Client: What is the starting design, and how does it sit on its target?

The target, a methylated-DNA–protein-cysteine methyltransferase (possibly one domain) from unclassified Candidatus Latescibacteria: MVPLETPFGEISIQWHNGKLEAIKLSEFKPTGQFRLRQLSVSDKQLAGLIDALAAYLSGEAIRISVPLELFGYTNFQRDVWRVVSELPYGETRTYGWVAAQLGNPGAGRAVGRALAENPFPIVVPCHRIVRADGSLGGFSAGLKWKRALLQLEGIHLN

The starting 64-residue minibinder: SEELRRLAERVADEIERYYRRKGELIAFSEAYELILRRIKDYASPAEAEGLAFRVAARLMYRLA

Backbone model:
Amino acid sequence: MVPLETPFGEISIQWHNGKLEAIKLSEFKPTGQFRLRQLSVSDKQLAGLIDALAAYLSGEAIRISVPLELFGYTNFQRDVWRVVSELPYGETRTYGWVAAQLGNPGAGRAVGRALAENPFPIVVPCHRIVRADGSLGGFSAGLKWKRALLQLEGIHLN
Amino acid sequence: SEELRRLAERVADEIERYYRRKGELIAFSEAYELILRRIKDYASPAEAEGLAFRVAARLMYRLA
Repeated sequence: MVPLETPFGEISIQWHNGKLEAIKLSEFKPTGQFRLRQLSVSDKQLAGLIDALAAYLSGEAIRISVPLELFGYTNFQRDVWRVVSELPYGETRTYGWVAAQLGNPGAGRAVGRALAENPFPIVVPCHRIVRADGSLGGFSAGLKWKRALLQLEGIHLN
Repeated sequence: SEELRRLAERVADEIERYYRRKGELIAFSEAYELILRRIKDYASPAEAEGLAFRVAARLMYRLA
């Protein structure tokens, strides 16, 4: 478990056997700083992930890709997260769009549940999925985080 | 706008120089508000807030 302090709150990274097991976002608190120089990480892939997360949270338009630990999740969850992982930076899609990509256009609520269970926020960019009316929907770490992530990407919200 | 972006970045540079000289930490919310205050009269609230947010985030990274 590696803590990463950010301007928006602490991010906890669970990394094991070369795979990302989870990212946990603290309560949103826009009173912090990056504390990058205090981290000493020997795993090159984990160091690269930390650098990418910091760059992303600084407003840099990047794609973050690391091996994910998917053991214990359903095929539906994995399929939803795979579809969402392909969304471009700065773009949003709807829950219904994801359902349609999976061949189940009526499954928007089930997609919403799978995204609420996303253990890899930011890396699997579920914050880019919004309701058809433009409202945010949900986010596992709360809507303040979702709004902040979308704002970093240049996406305006109501 | 390109002019607004340049102003916001100049404000961020001022903040960076001040805090580096003092050796003090600035919170994201403080950086955001300082930048927003300097640009808000030149754009819609949505544009000014979005720009101040992104510029403040970049500033926090530079100070790291």

Consultant: Its first loop and the start of its second helix follow the target's loop from Pro30 to Gln33. On the binder's third helix, Phe53 nestles against target Phe8, Ala148, Gln151 and Leu152, while Tyr61 lies against target Phe34, Leu36, Ala54 and Ser58. All structures and binding effects here are model predictions, so experiments might show something different.

Client: What happens to the binder with arginine in place of Phe28, tyrosine in place of Phe53 and methionine in place of Tyr61?

Consultant: Predicted binding is greatly reduced, and the variant has no reliable placement. Binder Phe28 normally meets target Pro7, Phe8 and Pro30, a nonpolar patch that probably suits a charge poorly, but any of these substitutions could be responsible.

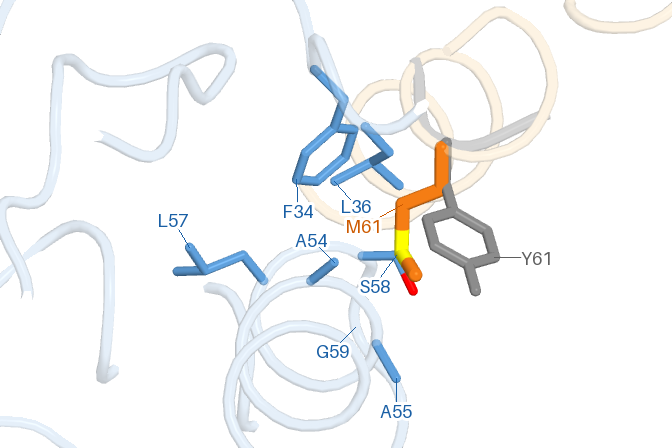
Methionine (new, orange) in place of Tyr61 (old, gray), overlaid on the earlier pose near target Phe34, Leu36 and Ser58 (blue). The close-ups each come from a single predicted structure, whose polar contacts are dashed; the text counts only contacts that most of the models share.

Client: And lysine in place of Arg10, with proline in place of Ala46?

Consultant: Predicted binding is essentially unchanged. Neither residue at binder position 10 makes lasting contact with the target, and proline, like alanine, only grazes target His156.

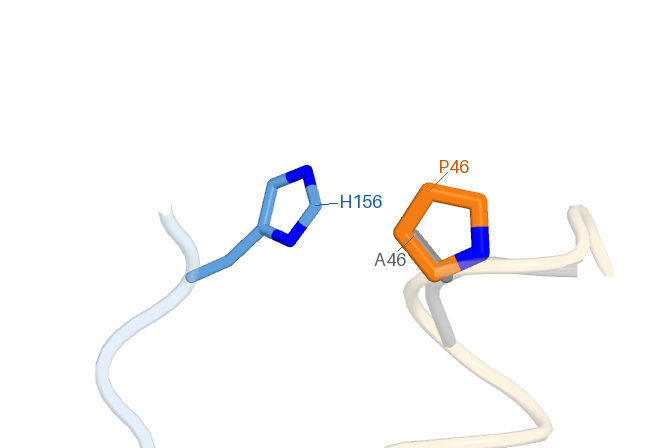
Proline in place of Ala46, beside target His156.

Client: What about tyrosine in place of Leu25, alanine in place of Phe53 and isoleucine in place of Tyr61?

Consultant: These sharply reduce predicted binding, leaving the pose uncertain. Removing two aromatic rings plausibly costs much of the third helix's packing, though the tyrosine, replacing a leucine against target Gln33, may also contribute.

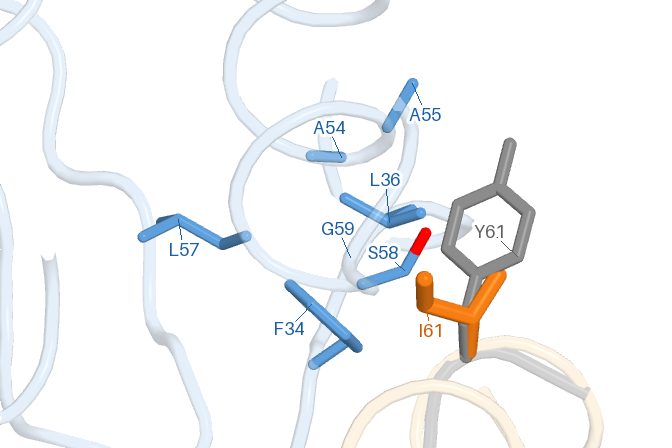
Isoleucine in place of Tyr61, overlaid on the earlier pose near target Phe34, Leu36 and Ser58.

Client: What does lysine in place of Leu25 do alone?

Consultant: It reduces predicted binding. Lysine keeps leucine's contact with target Gln33 but brings a positive charge near target Arg35, so repulsion may contribute.

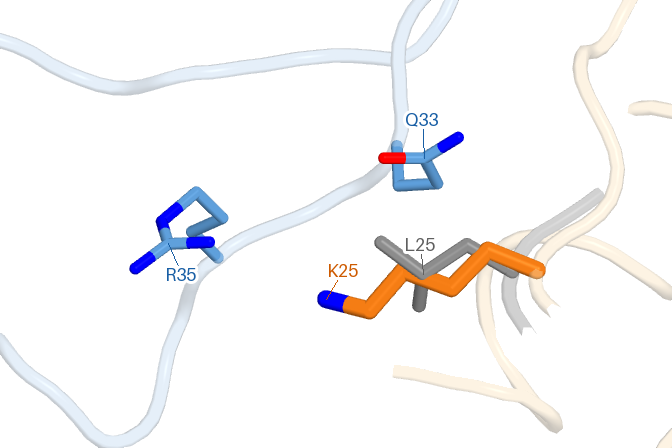
Lysine in place of Leu25, with target Gln33 and Arg35.

Client: How about tyrosine in place of both Phe28 and Phe53, with lysine in place of Arg54?

Consultant: Predicted binding is much reduced, with no dependable pose. The added hydroxyls may be hard to bury in largely nonpolar sites, or lysine may not reproduce arginine's fit against target Leu152 and Gly154. This variant cannot separate those possibilities.

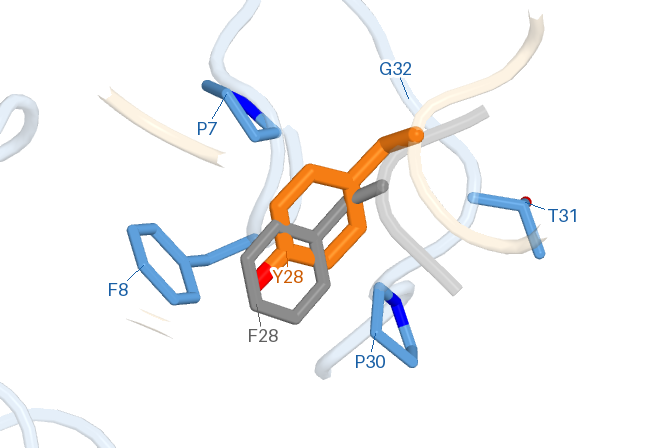
Tyrosine in place of Phe28, near target Pro7, Phe8 and Pro30.

Client: And proline in place of Ala46 by itself?

Consultant: That leaves predicted binding about the same. Both small side chains just brush target His156, and the starting design remains the best design so far.

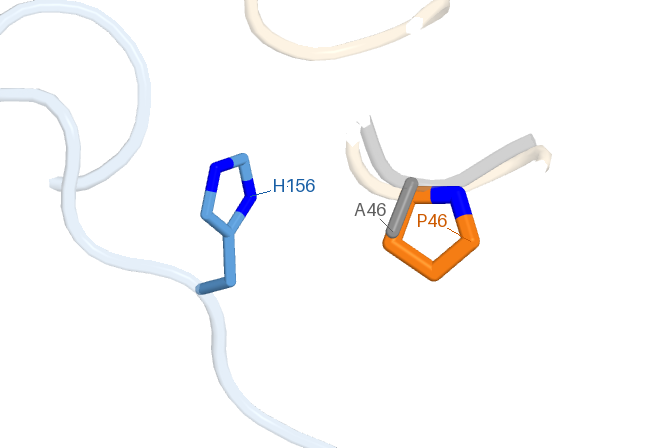
Proline in place of Ala46, next to target His156.

Client: What follows from glutamate in place of Leu25, valine in place of Ile26 and histidine in place of Arg54?

Consultant: A large reduction in predicted binding, and no clear placement. Binder Ile26 hydrogen-bonds to target Gln33 through its backbone, which valine could in principle also do. Losing the leucine or arginine packing may matter more, but neither is isolated here.

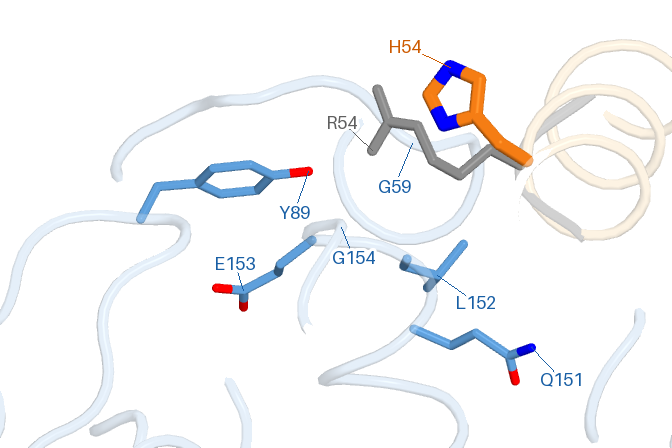
Histidine in place of Arg54, near target Gln151, Leu152 and Gly154.

Client: What about leucine in place of Ala46?

Consultant: Predicted binding is improved. Leucine rests against target His156, which alanine hardly reaches, so its longer nonpolar side chain probably buries more of that ring. This becomes the best design so far.

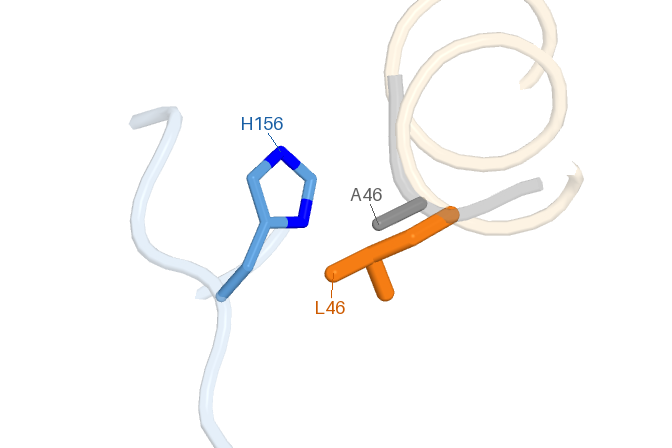
Leucine in place of Ala46, beside target His156.

Client: On that design, what about lysine in place of Leu25, serine in place of Ala27 and aspartate in place of Ser29?

Consultant: Together they improve predicted binding, and all are carried forward. Binder Asp29 keeps the backbone hydrogen bond with target Pro30 and now packs against target Pro30 and Thr31. Binder positions 25 and 27 still touch target Gln33 and Thr31, respectively. A closer fit to this loop may explain the gain, but no substitution earns individual credit, and the lysine was unfavorable alone.

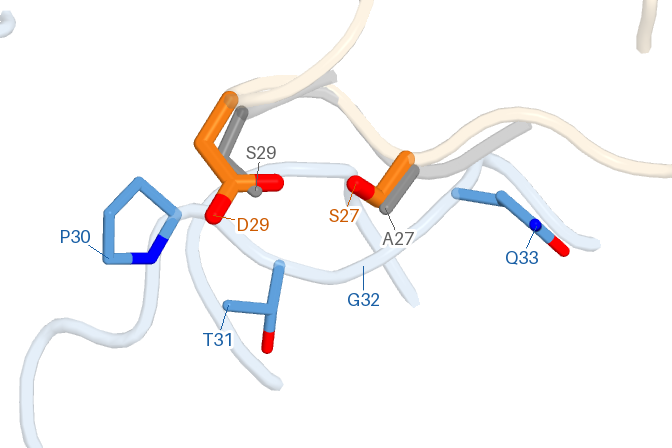
Aspartate in place of Ser29 and serine in place of Ala27, along target Pro30 to Gln33.

Client: And proline in place of Leu46?

Consultant: Predicted binding is greatly reduced. Proline still contacts target His156, so the contacts don't explain so large a drop. Its earlier neutral showing was against alanine, and it may simply lack what leucine's bulk adds.

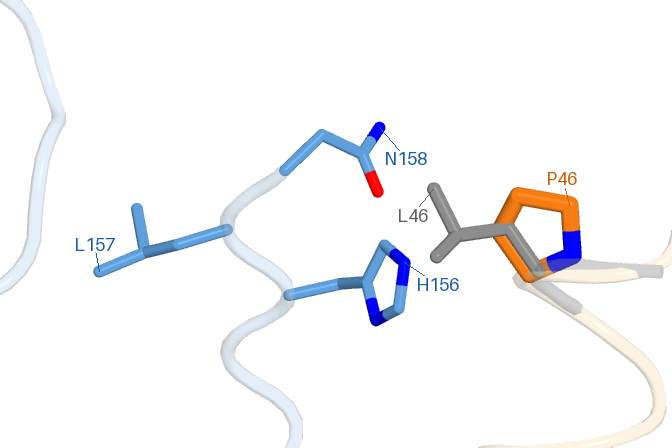
Proline in place of Leu46, near target His156, Leu157 and Asn158.

Client: How does a variant fare with glycine in place of Phe28, methionine in place of Arg54 and serine in place of Ala57?

Consultant: Its predicted binding is heavily reduced and its position unresolved. Glycine removes the ring lying on target Pro7, Phe8 and Pro30, and may loosen the backbone that now hydrogen-bonds to target Gly32. Methionine's side chain cannot supply arginine's hydrogen bond to the target's Leu152 backbone, and serine adds polarity against target Ser58. Any of these could count.

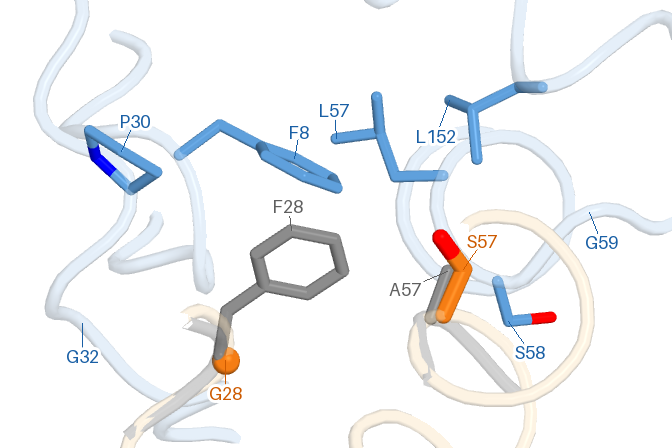
Glycine in place of Phe28 and serine in place of Ala57, overlaid on the earlier pose near target Phe8, Pro30 and Ser58.

Client: What about arginine in place of Ile26, lysine in place of Arg54 and glycine in place of Ala57?

Consultant: The combination greatly reduces predicted binding, with no trustworthy pose. Glycine gives up the methyl group against target Ser58 and tends to destabilize helices. The other substitutions could disturb the hydrogen bonds to target Gln33 and Leu152, so the cause stays open.

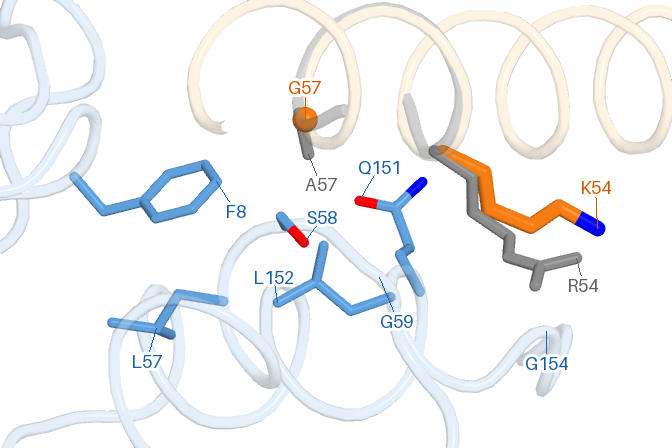
Lysine in place of Arg54 and glycine in place of Ala57, overlaid on the earlier pose near target Ser58 and Leu152.

Client: And just glutamine in place of Arg54?

Consultant: Predicted binding is sharply reduced. Glutamine retains both the packing on target Leu152 and the hydrogen bond to its backbone, so the contacts offer no explanation. Arginine's charge or length may matter in this particular design.

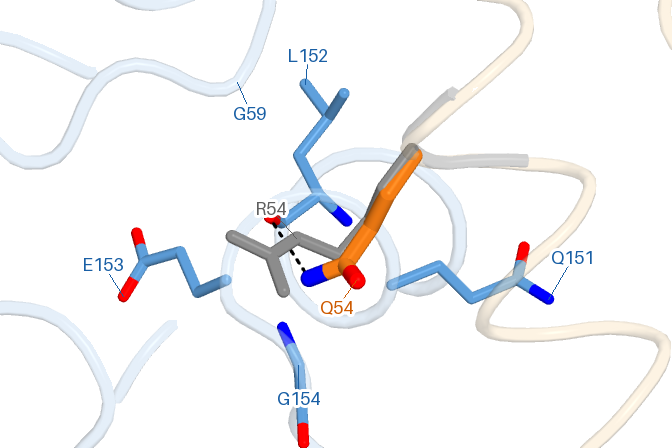
Glutamine in place of Arg54, near target Gln151 to Gly154.

Client: What comes of valine in place of Leu46, histidine in place of Phe53 and threonine in place of Arg58?

Consultant: Much reduced predicted binding, without a settled pose. In the best design so far, binder Arg58 hydrogen-bonds to target Ser58 and forms a salt bridge with target Glu60, which uncharged threonine cannot do. Histidine brings polarity beside target Phe8 and Leu152, and valine has less reach toward target His156. Their separate costs are unknown.

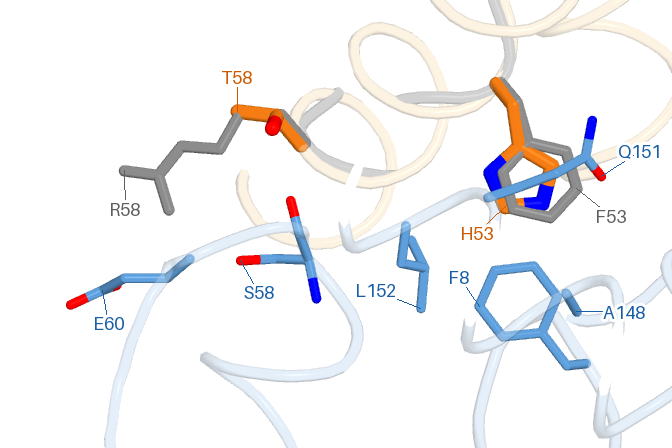
Histidine in place of Phe53 and threonine in place of Arg58, overlaid on the earlier pose near target Phe8, Glu60 and Leu152.

Client: How about methionine in place of Asp29, serine in place of Leu46 and glutamate in place of Ala64?

Consultant: Predicted binding is greatly reduced. Methionine loses the contact with target Thr31, and serine scarcely reaches target His156. Glutamate gains hydrogen bonds to the backbone of target Leu36 and Arg37, but extra bonds evidently don't guarantee a gain overall.

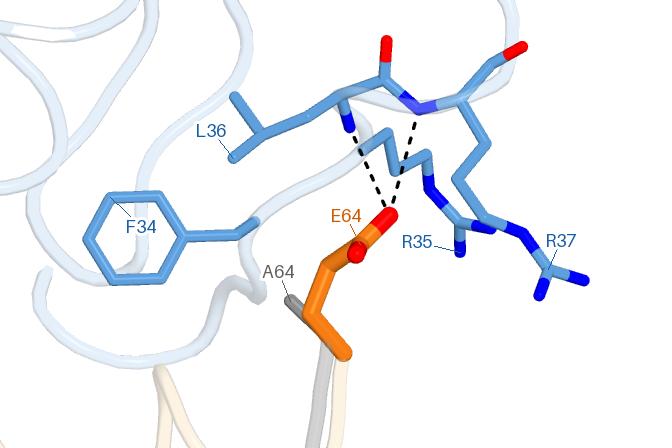
Glutamate in place of Ala64, beside target Phe34 to Arg37.

Client: And phenylalanine in place of Tyr61?

Consultant: This reduces predicted binding. The ring keeps the same target neighbors, but elsewhere binder Phe28 loses its backbone hydrogen bond with target Gly32. Tyrosine's hydroxyl may therefore help set how the whole binder sits.

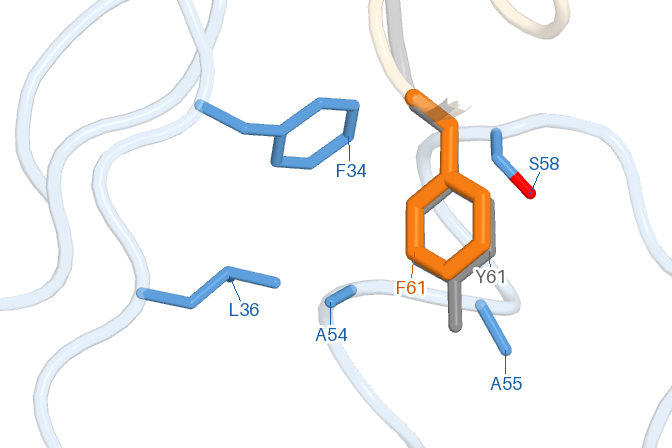
Phenylalanine in place of Tyr61, among target Phe34, Leu36, Ala54 and Ser58.

Client: What about tyrosine in place of Ser27 and lysine in place of Tyr42?

Consultant: Predicted binding is improved, making this the best design so far. Where serine touches target Thr31, tyrosine covers target Gly32 and Gln33, and a flat ring plausibly suits the backbone exposed at a glycine. Binder position 42 has no lasting target contact either way, though an indirect effect is possible. Elsewhere, binder Tyr61 gains target Ala55, while binder Asp29 and Ala64 stop packing against target Pro30 and Phe34, respectively.

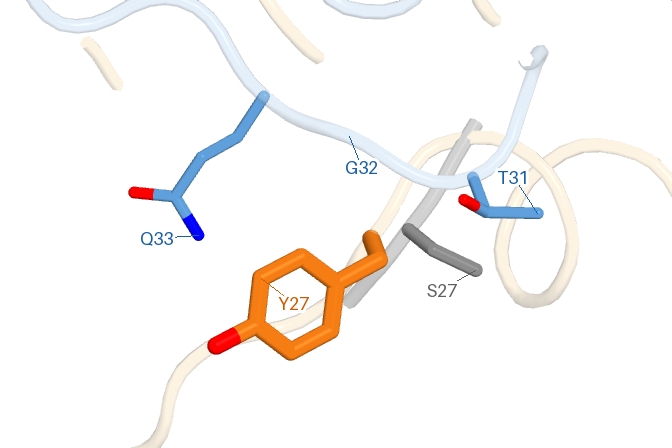
Tyrosine in place of Ser27, beside target Thr31, Gly32 and Gln33.

Client: And glutamine in place of Lys25, phenylalanine in place of Tyr27 and glutamine in place of Arg54?

Consultant: Predicted binding is about unchanged, so these are not kept. Binder Gln25 trades a charge near target Arg35 for a hydrogen bond to target Gln33, binder Phe27 adds contact with target Thr31, and binder Gln54 hydrogen-bonds to the target's Leu152 backbone. Since Gln54 alone was costly earlier, either the other substitutions compensate or its effect depends on the surrounding design.

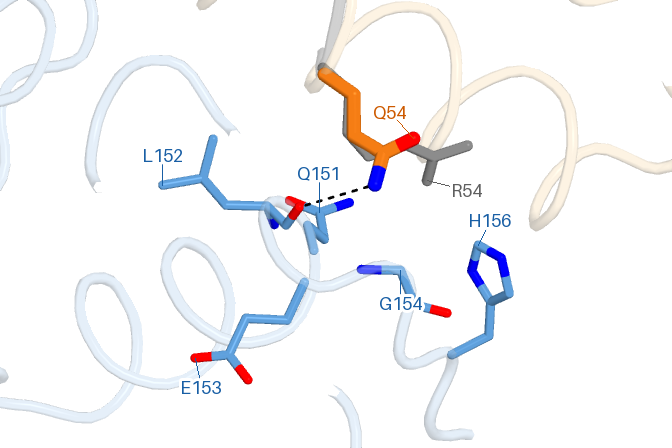
Glutamine in place of Arg54, near target Gln151, Leu152 and Gly154.

Client: Which design is best overall?

Consultant: The one carrying Lys25, Tyr27, Asp29, Lys42 and Leu46. Its predicted binding is greatly improved over the start, and its interface is modelled with confidence.

Its sequence: SEELRRLAERVADEIERYYRRKGEKIYFDEAYELILRRIKDKASPLEAEGLAFRVAARLMYRLA

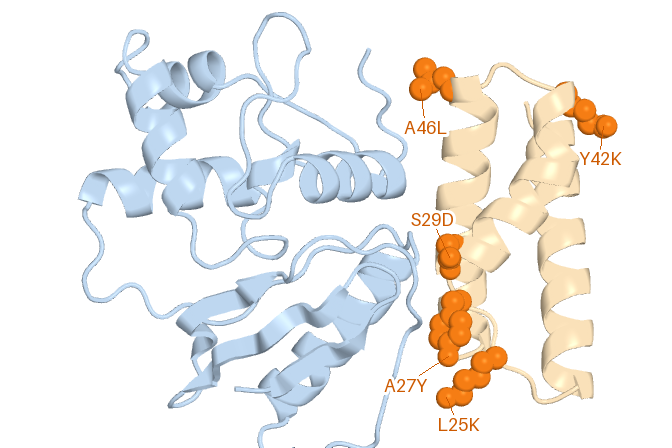
The whole final complex, target pale blue and binder pale orange, with side chains that differ from the start as orange spheres.

Client: So what does this target want from a binder?

Consultant: The predictions favor an aromatic core: binder Phe28 on target Pro7, Phe8 and Pro30, binder Phe53 against target Phe8 and Leu152, and binder Tyr61, hydroxyl included, by target Phe34 and Leu36. Both phenylalanines were only replaced alongside other substitutions, so their individual importance is inferred.

Around that core, they favor leucine at binder position 46 against target His156 and, on evidence from combinations, an aromatic ring at 27 and aspartate at 29 along the target's Pro30 to Gln33 loop. They support keeping binder Arg54 by target Leu152 and, less directly, binder Arg58 by target Glu60 and Ala57 against target Ser58.

They argue against shrinking binder Leu46 or making the core rings smaller or more polar. A positive charge near target Arg35 also deserves caution, even though the best design carries one.